User: This site on an acetyltransferase poses a mixed chemical problem: its helices expose leucines and a phenylalanine, with arginines and a lysine close by. How does a 72-residue minibinder cover greasy side chains while accommodating their charged neighbours?

The target is: MTMDAKGPAEGIHRAGRPLRVRLRSALLLLPAWYLPSSSLRVAFHRLRGAKVSKSAEVGYSVIIDNLYPEKVVIADSATVSARTTILAHDESFAYTGRGAQVIAETRIEQGAFVGVHCVILPGVTIGSRAIVGAGSVVTRDVPPDTVVAGVPARPVTSARRAPPTA

The starting binder is: SEKEAAIAKLEQEFKDFKGEVKMVLGQKEDLKKDFSSEKHKKILEAALDLFEASAQGVINQFKLDIAAAKAQ

Computed backbone of the complex, before any changes:
Amino acid sequence: MTMDAKGPAEGIHRAGRPLRVRLRSALLLLPAWYLPSSSLRVAFHRLRGAKVSKSAEVGYSVIIDNLYPEKVVIADSATVSARTTILAHDESFAYTGRGAQVIAETRIEQGAFVGVHCVILPGVTIGSRAIVGAGSVVTRDVPPDTVVAGVPARPVTSARRAPPTA
Amino acid sequence: SEKEAAIAKLEQEFKDFKGEVKMVLGQKEDLKKDFSSEKHKKILEAALDLFEASAQGVINQFKLDIAAAKAQ
Repeated sequence: MTMDAKGPAEGIHRAGRPLRVRLRSALLLLPAWYLPSSSLRVAFHRLRGAKVSKSAEVGYSVIIDNLYPEKVVIADSATVSARTTILAHDESFAYTGRGAQVIAETRIEQGAFVGVHCVILPGVTIGSRAIVGAGSVVTRDVPPDTVVAGVPARPVTSARRAPPTA
Repeated sequence: SEKEAAIAKLEQEFKDFKGEVKMVLGQKEDLKKDFSSEKHKKILEAALDLFEASAQGVINQFKLDIAAAKAQ
């Protein structure tokens, strides 16, 4: 996780985004989560400002950062499976007085596959054609063509289990 | 006064929210062009109608809040 060096000196940014942006985004969340085809869900994630390729597959109930969707990039032919959370901000240190808010672009690169129920932390890049095993918490960049799994996610060195398919 | 400033801020937020709603709804016809399926187009339209109805609820609440603030 990357932290901003301008931390506590600027105080705690608890107000976040303008009310108009938060309301617009919130009103679009249900279609983005639950509409019955990936292309419909992608359309509503894009209306929320997320940078999701029209060729990406996005599962049911995928959370694309509720406050900073425009800081999330999902590239061509990438797959993000159901119930995965992609974060682009972390306010925990700011809210607890321990540091600065983190806002960082999070990327799922071309052809990458993210399994169900993962958490991708702010600022992480999932490299092209990488595979993230179901239930993983990804705290660091994943190189292209690499399979990772676990909490925290680590490279899979031998096939104890085949990576899950979408 | 502090009350007058609070009312002005609320009125500005209301104006801004209406602009955001208009911008989303204005994308409907272009967004429909991305779909060849009539089923998907109907679902898209229904989802935008729900967004519009929900947004109207928020608009109504703004009006009530502004009226209440002016009556104080």

Reply: It lays two helices, joined by a short loop, across the site. All structures and verdicts here come from computed predictions of the interface, not from binding measurements.

User: Binder Glu13 only grazes target Leu19. What does asparagine in place of Glu13 do?

Reply: The swap is computed to be neutral, so the starting design stays. Asn13 has no lasting target contact, while binder Phe62 picks up target Leu23. The position seems too peripheral to matter much.

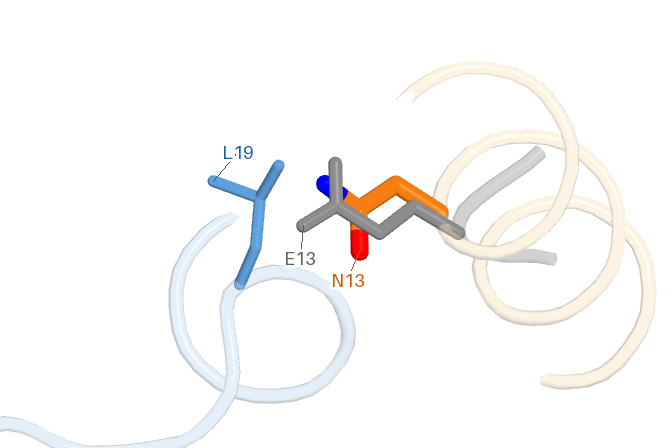
Asparagine in place of Glu13 near target Leu19, with the old side chain gray, the new one orange and target residues blue. Here and below, any dashes link polar atoms that lie close in one sampled model; some don't hold up in repeat predictions, and the text doesn't count them.

User: And aspartate in place of His40, which rests on target Leu40?

Reply: The calculation favors it, making this the best design so far. Asp40 only brushes target Ser37 and Leu40, and binder Phe62 meets target Leu23. These contacts hardly explain the gain, though a small or acidic residue may suit this spot.

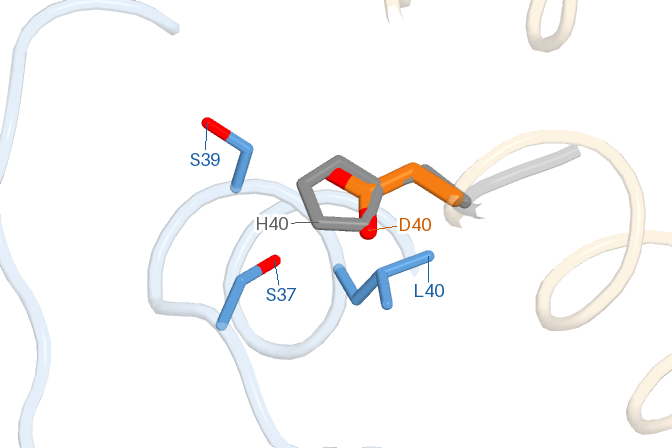
Aspartate in place of His40, beside target Ser37, Ser39 and Leu40.

User: What about tyrosine in place of Asp40, given that light contact with target Ser37 and Leu40?

Reply: That is computed to be unfavorable, and Asp40 stays. Tyrosine lies against both residues, but binder Asp16 loses target Arg20 and binder Phe62 loses target Leu23. A ring here may shift the binder at the expense of distant contacts.

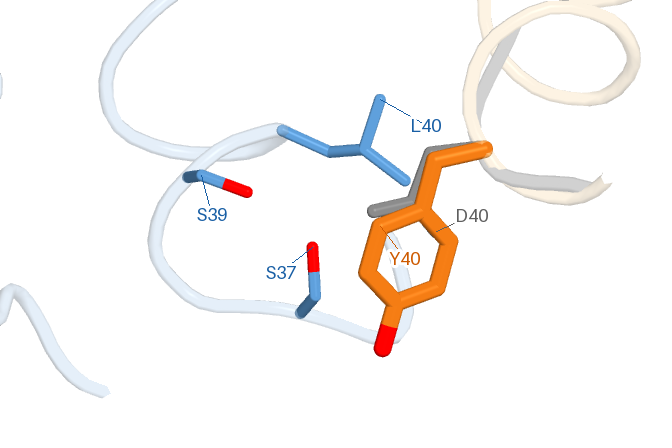
Tyrosine in place of Asp40, beside target Ser37, Ser39 and Leu40.

User: Binder Asp34 forms a salt bridge with target Lys54, and Phe62 touches target Leu23. What happens with proline in place of Asp34 and leucine in place of Phe62?

Reply: The pair is strongly disfavored by the calculation and is dropped. No reliable bound arrangement emerges. Proline removes the charge and could distort the end of the first helix, but this design cannot separate the two swaps.

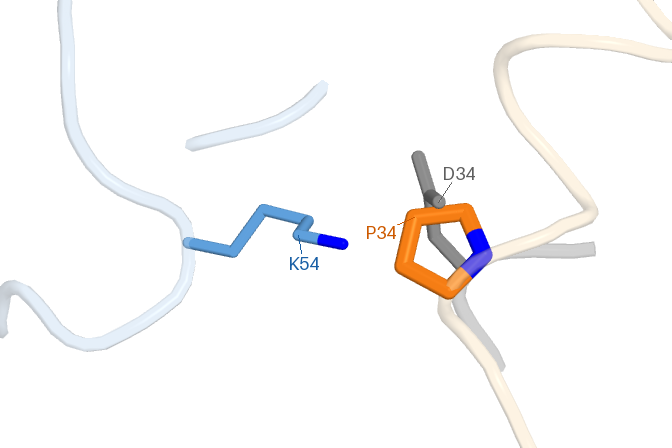
Proline in place of Asp34, near target Lys54.

User: Binder Ile43 sits against target Pro36 and Leu40. How about leucine in place of Ile43, with tyrosine in place of Phe62, the neighbour of target Leu23?

Reply: The calculation is indifferent, and neither is kept. Leu43 has the same partners, as might be expected of a similar side chain, while Tyr62 skims target Arg20. Binder Asp40 and Ala47 settle against target Leu40 and Pro31, respectively, but binder Phe17 loses target Leu27, so gains and losses may cancel.

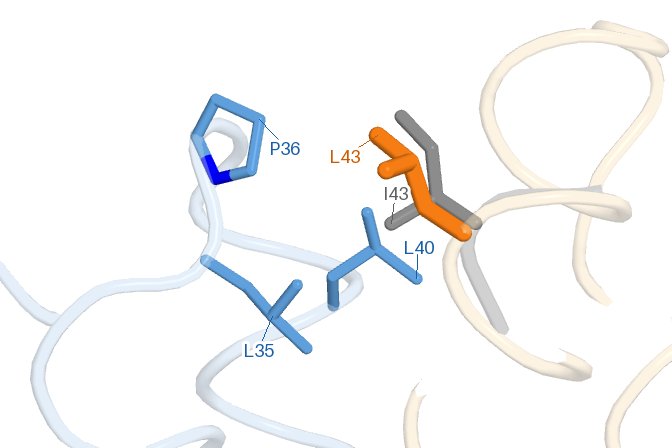
Leucine in place of Ile43, beside target Leu35, Pro36 and Leu40.

User: Binder Glu20 makes salt bridges with target Arg20 and Arg24. What does aspartate in place of Glu20 do?

Reply: It is computed to make little difference, and Glu20 stays. The shorter acid still pairs with both arginines, suggesting that the exact length is negotiable.

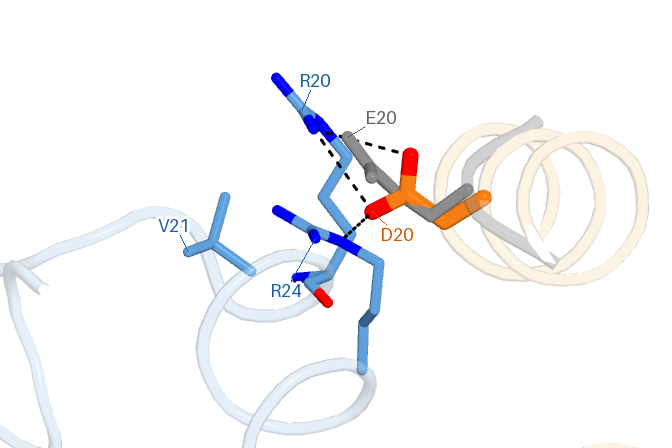
Aspartate in place of Glu20, beside target Arg20, Val21 and Arg24.

User: What about tyrosine in place of Asp34, the partner of target Lys54?

Reply: This is computed to be highly unfavorable and is discarded. The binder can no longer be placed with confidence. Tyrosine lacks the negative charge that complements lysine, so the salt bridge probably helps locate this end of the helix.

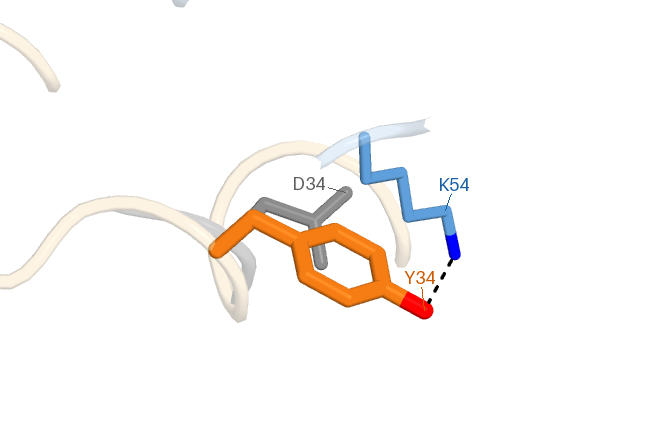
Tyrosine in place of Asp34, near target Lys54.

User: In the binder's loop, Phe35 leans on target Ser39 and Leu40. How does asparagine in place of Phe35 fare?

Reply: The calculation strongly disfavors it, so Phe35 remains. The bound position becomes uncertain. A small polar amide presumably cannot replace the ring as a cover for the target's leucine.

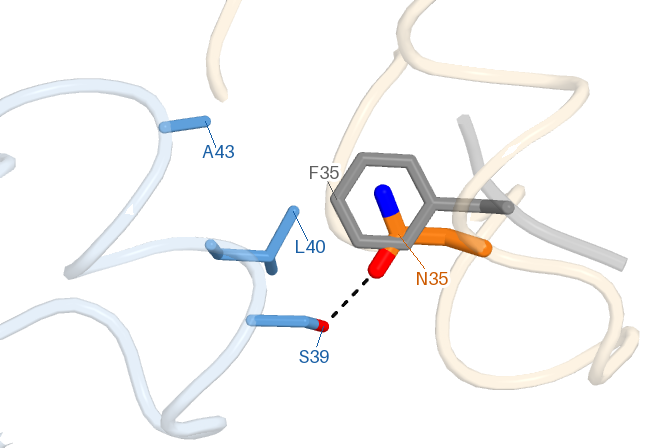
Asparagine in place of Phe35, near target Ser39, Leu40 and Ala43.

User: And phenylalanine in place of Glu20, which pairs with target Arg20 and Arg24?

Reply: It is heavily disfavored by the calculation, and Glu20 stays. The ring contacts target Arg24 and Leu28, but the salt bridges vanish. Binder Phe17 and Phe62 also lose target Leu23, and binder Val24 loses target Arg24. Since aspartate is tolerated, negative charge is likely what matters.

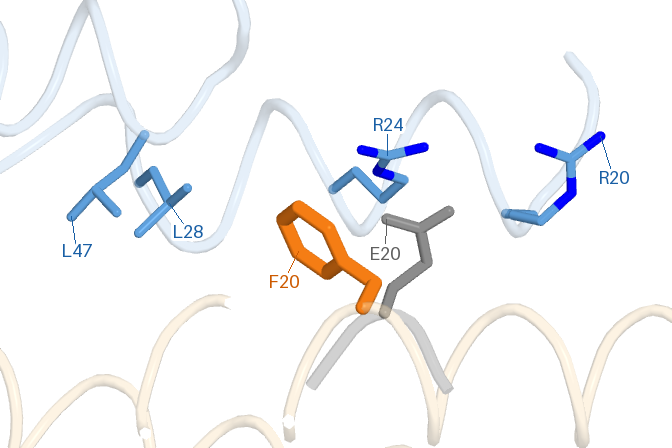
Phenylalanine in place of Glu20, with target Arg20, Arg24, Leu28 and Leu47.

User: Binder Phe17 lies on target Leu23 and Leu27. What does tryptophan in place of Phe17 do?

Reply: The swap is computed to be favorable and joins Asp40 in the best design so far. Trp17 keeps both leucines and reaches target Arg20 and Arg24. Binder Ser54 gains target Leu27, while Phe62 leaves target Leu23. The broader ring probably covers more of this helix, since arginine's long side chain also offers a packing surface.

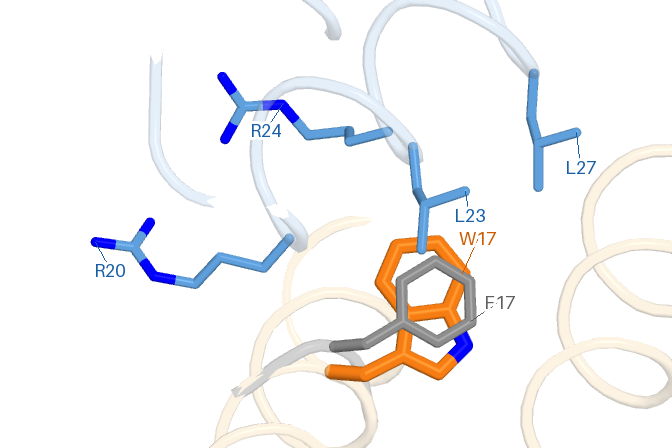
Tryptophan in place of Phe17, beside target Arg20, Leu23, Arg24 and Leu27.

User: With Trp17 spanning those leucines and arginines, what about valine in place of Trp17?

Reply: The calculation disfavors it, and Trp17 is retained. Val17 reaches only target Leu19 and Leu23. Binder Glu13 and Phe62 also meet that Leu19, but Ser54 loses target Leu27. Valine seems too small to span the patch.

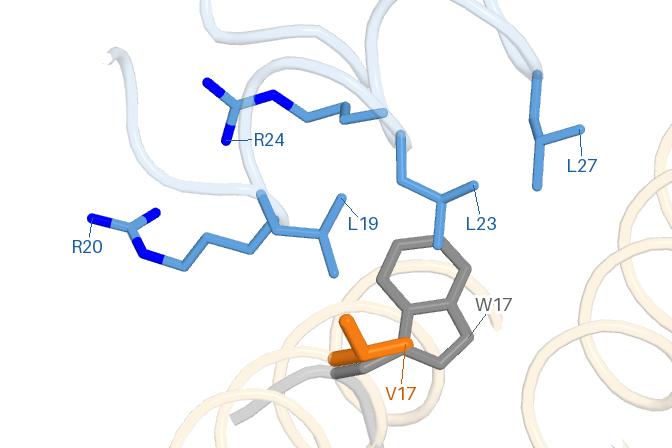
Valine in place of Trp17, with target Leu19, Arg20, Leu23, Arg24 and Leu27.

User: Binder Asp34 pairs with target Lys54, and binder Leu44 touches target Phe44. What comes of glutamate in place of Asp34 plus phenylalanine in place of Leu44?

Reply: Together they are computed to be neutral, so the design is set aside. Glu34 still touches target Lys54 but forms its salt bridge with target Arg46, and the new ring meets target Ala43 and Phe44. Binder Asp40 gains a hydrogen bond to target Ser37, and Phe62 reaches target Leu19. An acid at 34 can apparently use either basic neighbour.

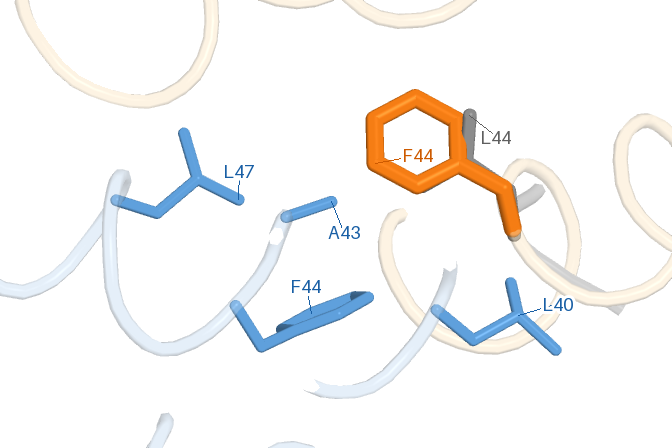
Phenylalanine in place of Leu44, beside target Leu40, Ala43, Phe44 and Leu47.

User: Binder Leu31 contacts target Leu47, while Gln61 has no stable target partner. How about tyrosine in place of Leu31 and isoleucine in place of Gln61?

Reply: The combination is computed to be strongly unfavorable and is dropped. Tyr31 lies against target Arg46 and Leu47, Ile61 still finds no partner, and binder Ile43 loses target Pro36. The contacts do not explain so large a setback, and neither swap can be singled out.

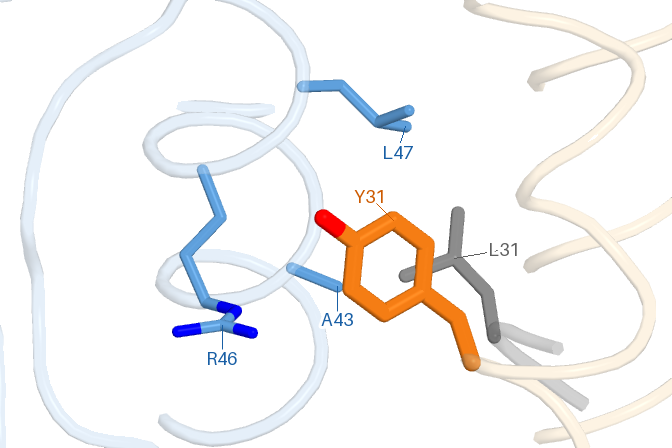
Tyrosine in place of Leu31, beside target Ala43, Arg46 and Leu47.

User: Binder Trp17 covers target Arg20, Leu23, Arg24 and Leu27, whereas Lys22 makes no lasting contact. What about phenylalanine in place of Trp17 with glutamate in place of Lys22?

Reply: This design is disfavored by the calculation, and neither swap is kept. Phe17 misses target Arg24, Glu22 stays unengaged, and binder Ala47 gains target Leu35. The smaller ring is the likelier cause, given the earlier comparison at 17, though the charge reversal could contribute.

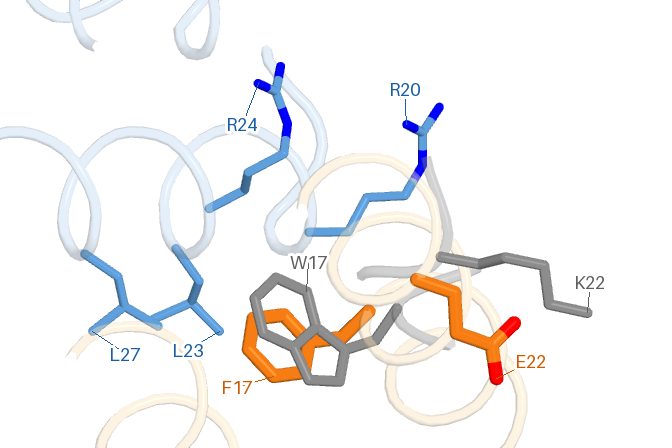
Phenylalanine in place of Trp17 and glutamate in place of Lys22, with target Arg20, Leu23, Arg24 and Leu27.

User: Binder Gln27 touches target Leu47, and binder Ser54 touches target Leu27. What happens with asparagine in place of Gln27 and valine in place of Ser54?

Reply: The calculation disfavors the pair by a wide margin, so both are discarded. Each new residue keeps its partner, yet binder Trp17 loses target Leu27 and Glu20 loses its salt bridge to target Arg20. Either swap might disturb how the helices sit.

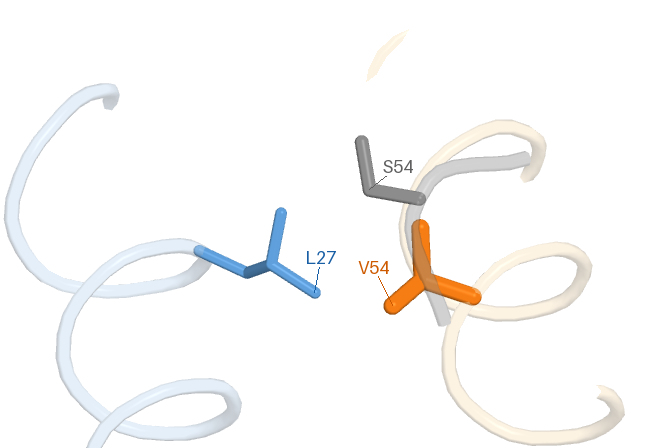
Valine in place of Ser54, beside target Leu27.

User: What about tyrosine in place of Leu31 with phenylalanine in place of Leu44? Those leucines touch target Leu47 and Phe44, respectively.

Reply: The pair is favored by the calculation and enters the best design so far. Tyr31 contacts target Ala43, Arg46 and Leu47, while binder Phe44 contacts target Ala43, Phe44 and Leu47. Binder Asp40 also hydrogen bonds to target Ser37. The rings may fill this patch cooperatively, but neither is tested alone, so the credit belongs to the pair.

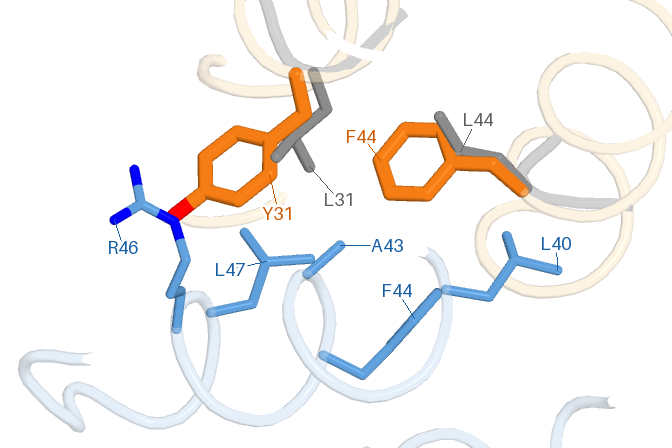
Phenylalanine in place of Leu44 and tyrosine in place of Leu31, with target Leu40, Ala43, Phe44, Arg46 and Leu47.

User: Binder Val24 rests on target Arg24, and Ala47 on target Phe44. How do phenylalanine in place of Val24 and valine in place of Ala47 fare?

Reply: They are computed to be unfavorable together and are not kept. Phe24 extends to target Leu28 and Leu47, and Val47 to target Pro31 and Leu35, each retaining its old partner. However, binder Asp16 loses target Arg20. The added bulk may prop part of the binder away from the surface.

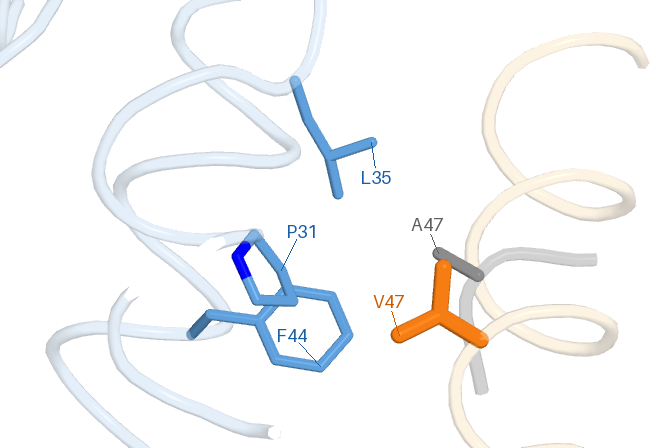
Valine in place of Ala47, beside target Pro31, Leu35 and Phe44.

User: Which design is best overall?

Reply: The one with tryptophan in place of Phe17, tyrosine in place of Leu31, aspartate in place of His40 and phenylalanine in place of Leu44. The calculation strongly favors it over the start, and its interface is predicted with confidence.

Its sequence is: SEKEAAIAKLEQEFKDWKGEVKMVLGQKEDYKKDFSSEKDKKIFEAALDLFEASAQGVINQFKLDIAAAKAQ

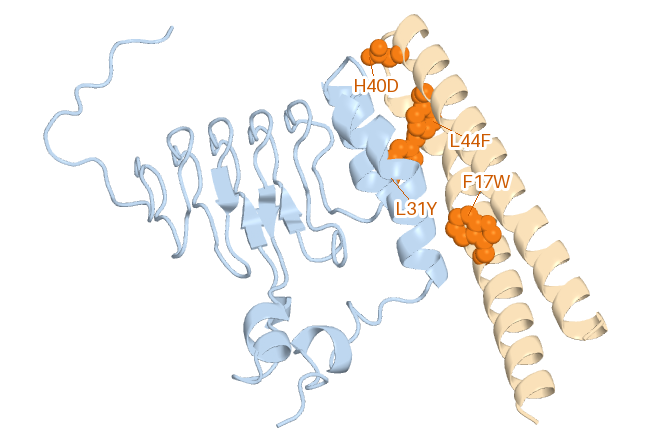
The whole final complex, with the target pale blue, the binder pale orange and side chains that differ from the start as orange spheres.

User: What does this target want from a binder?

Reply: The predictions favor aromatic rings over the hydrophobic patches and acids facing the basic residues. At binder position 17, tryptophan is preferred to phenylalanine or valine, spanning target Leu23, Leu27 and the adjacent arginines. Binder Phe35 covers target Leu40, and binder Tyr31 and Phe44 are favored as a pair around target Ala43 and Leu47.

Binder position 20 calls for an acid, of either length, against target Arg20 and Arg24. Position 34 appears to need one near target Lys54 or Arg46. At position 40, beside target Ser37, aspartate is preferred to histidine or tyrosine.

The predictions argue against trading those acids for rings, putting small side chains at 17 or 35, or enlarging 24 and 47 together. A swap that adds contacts locally can lose others far away, so each should be judged across the whole interface.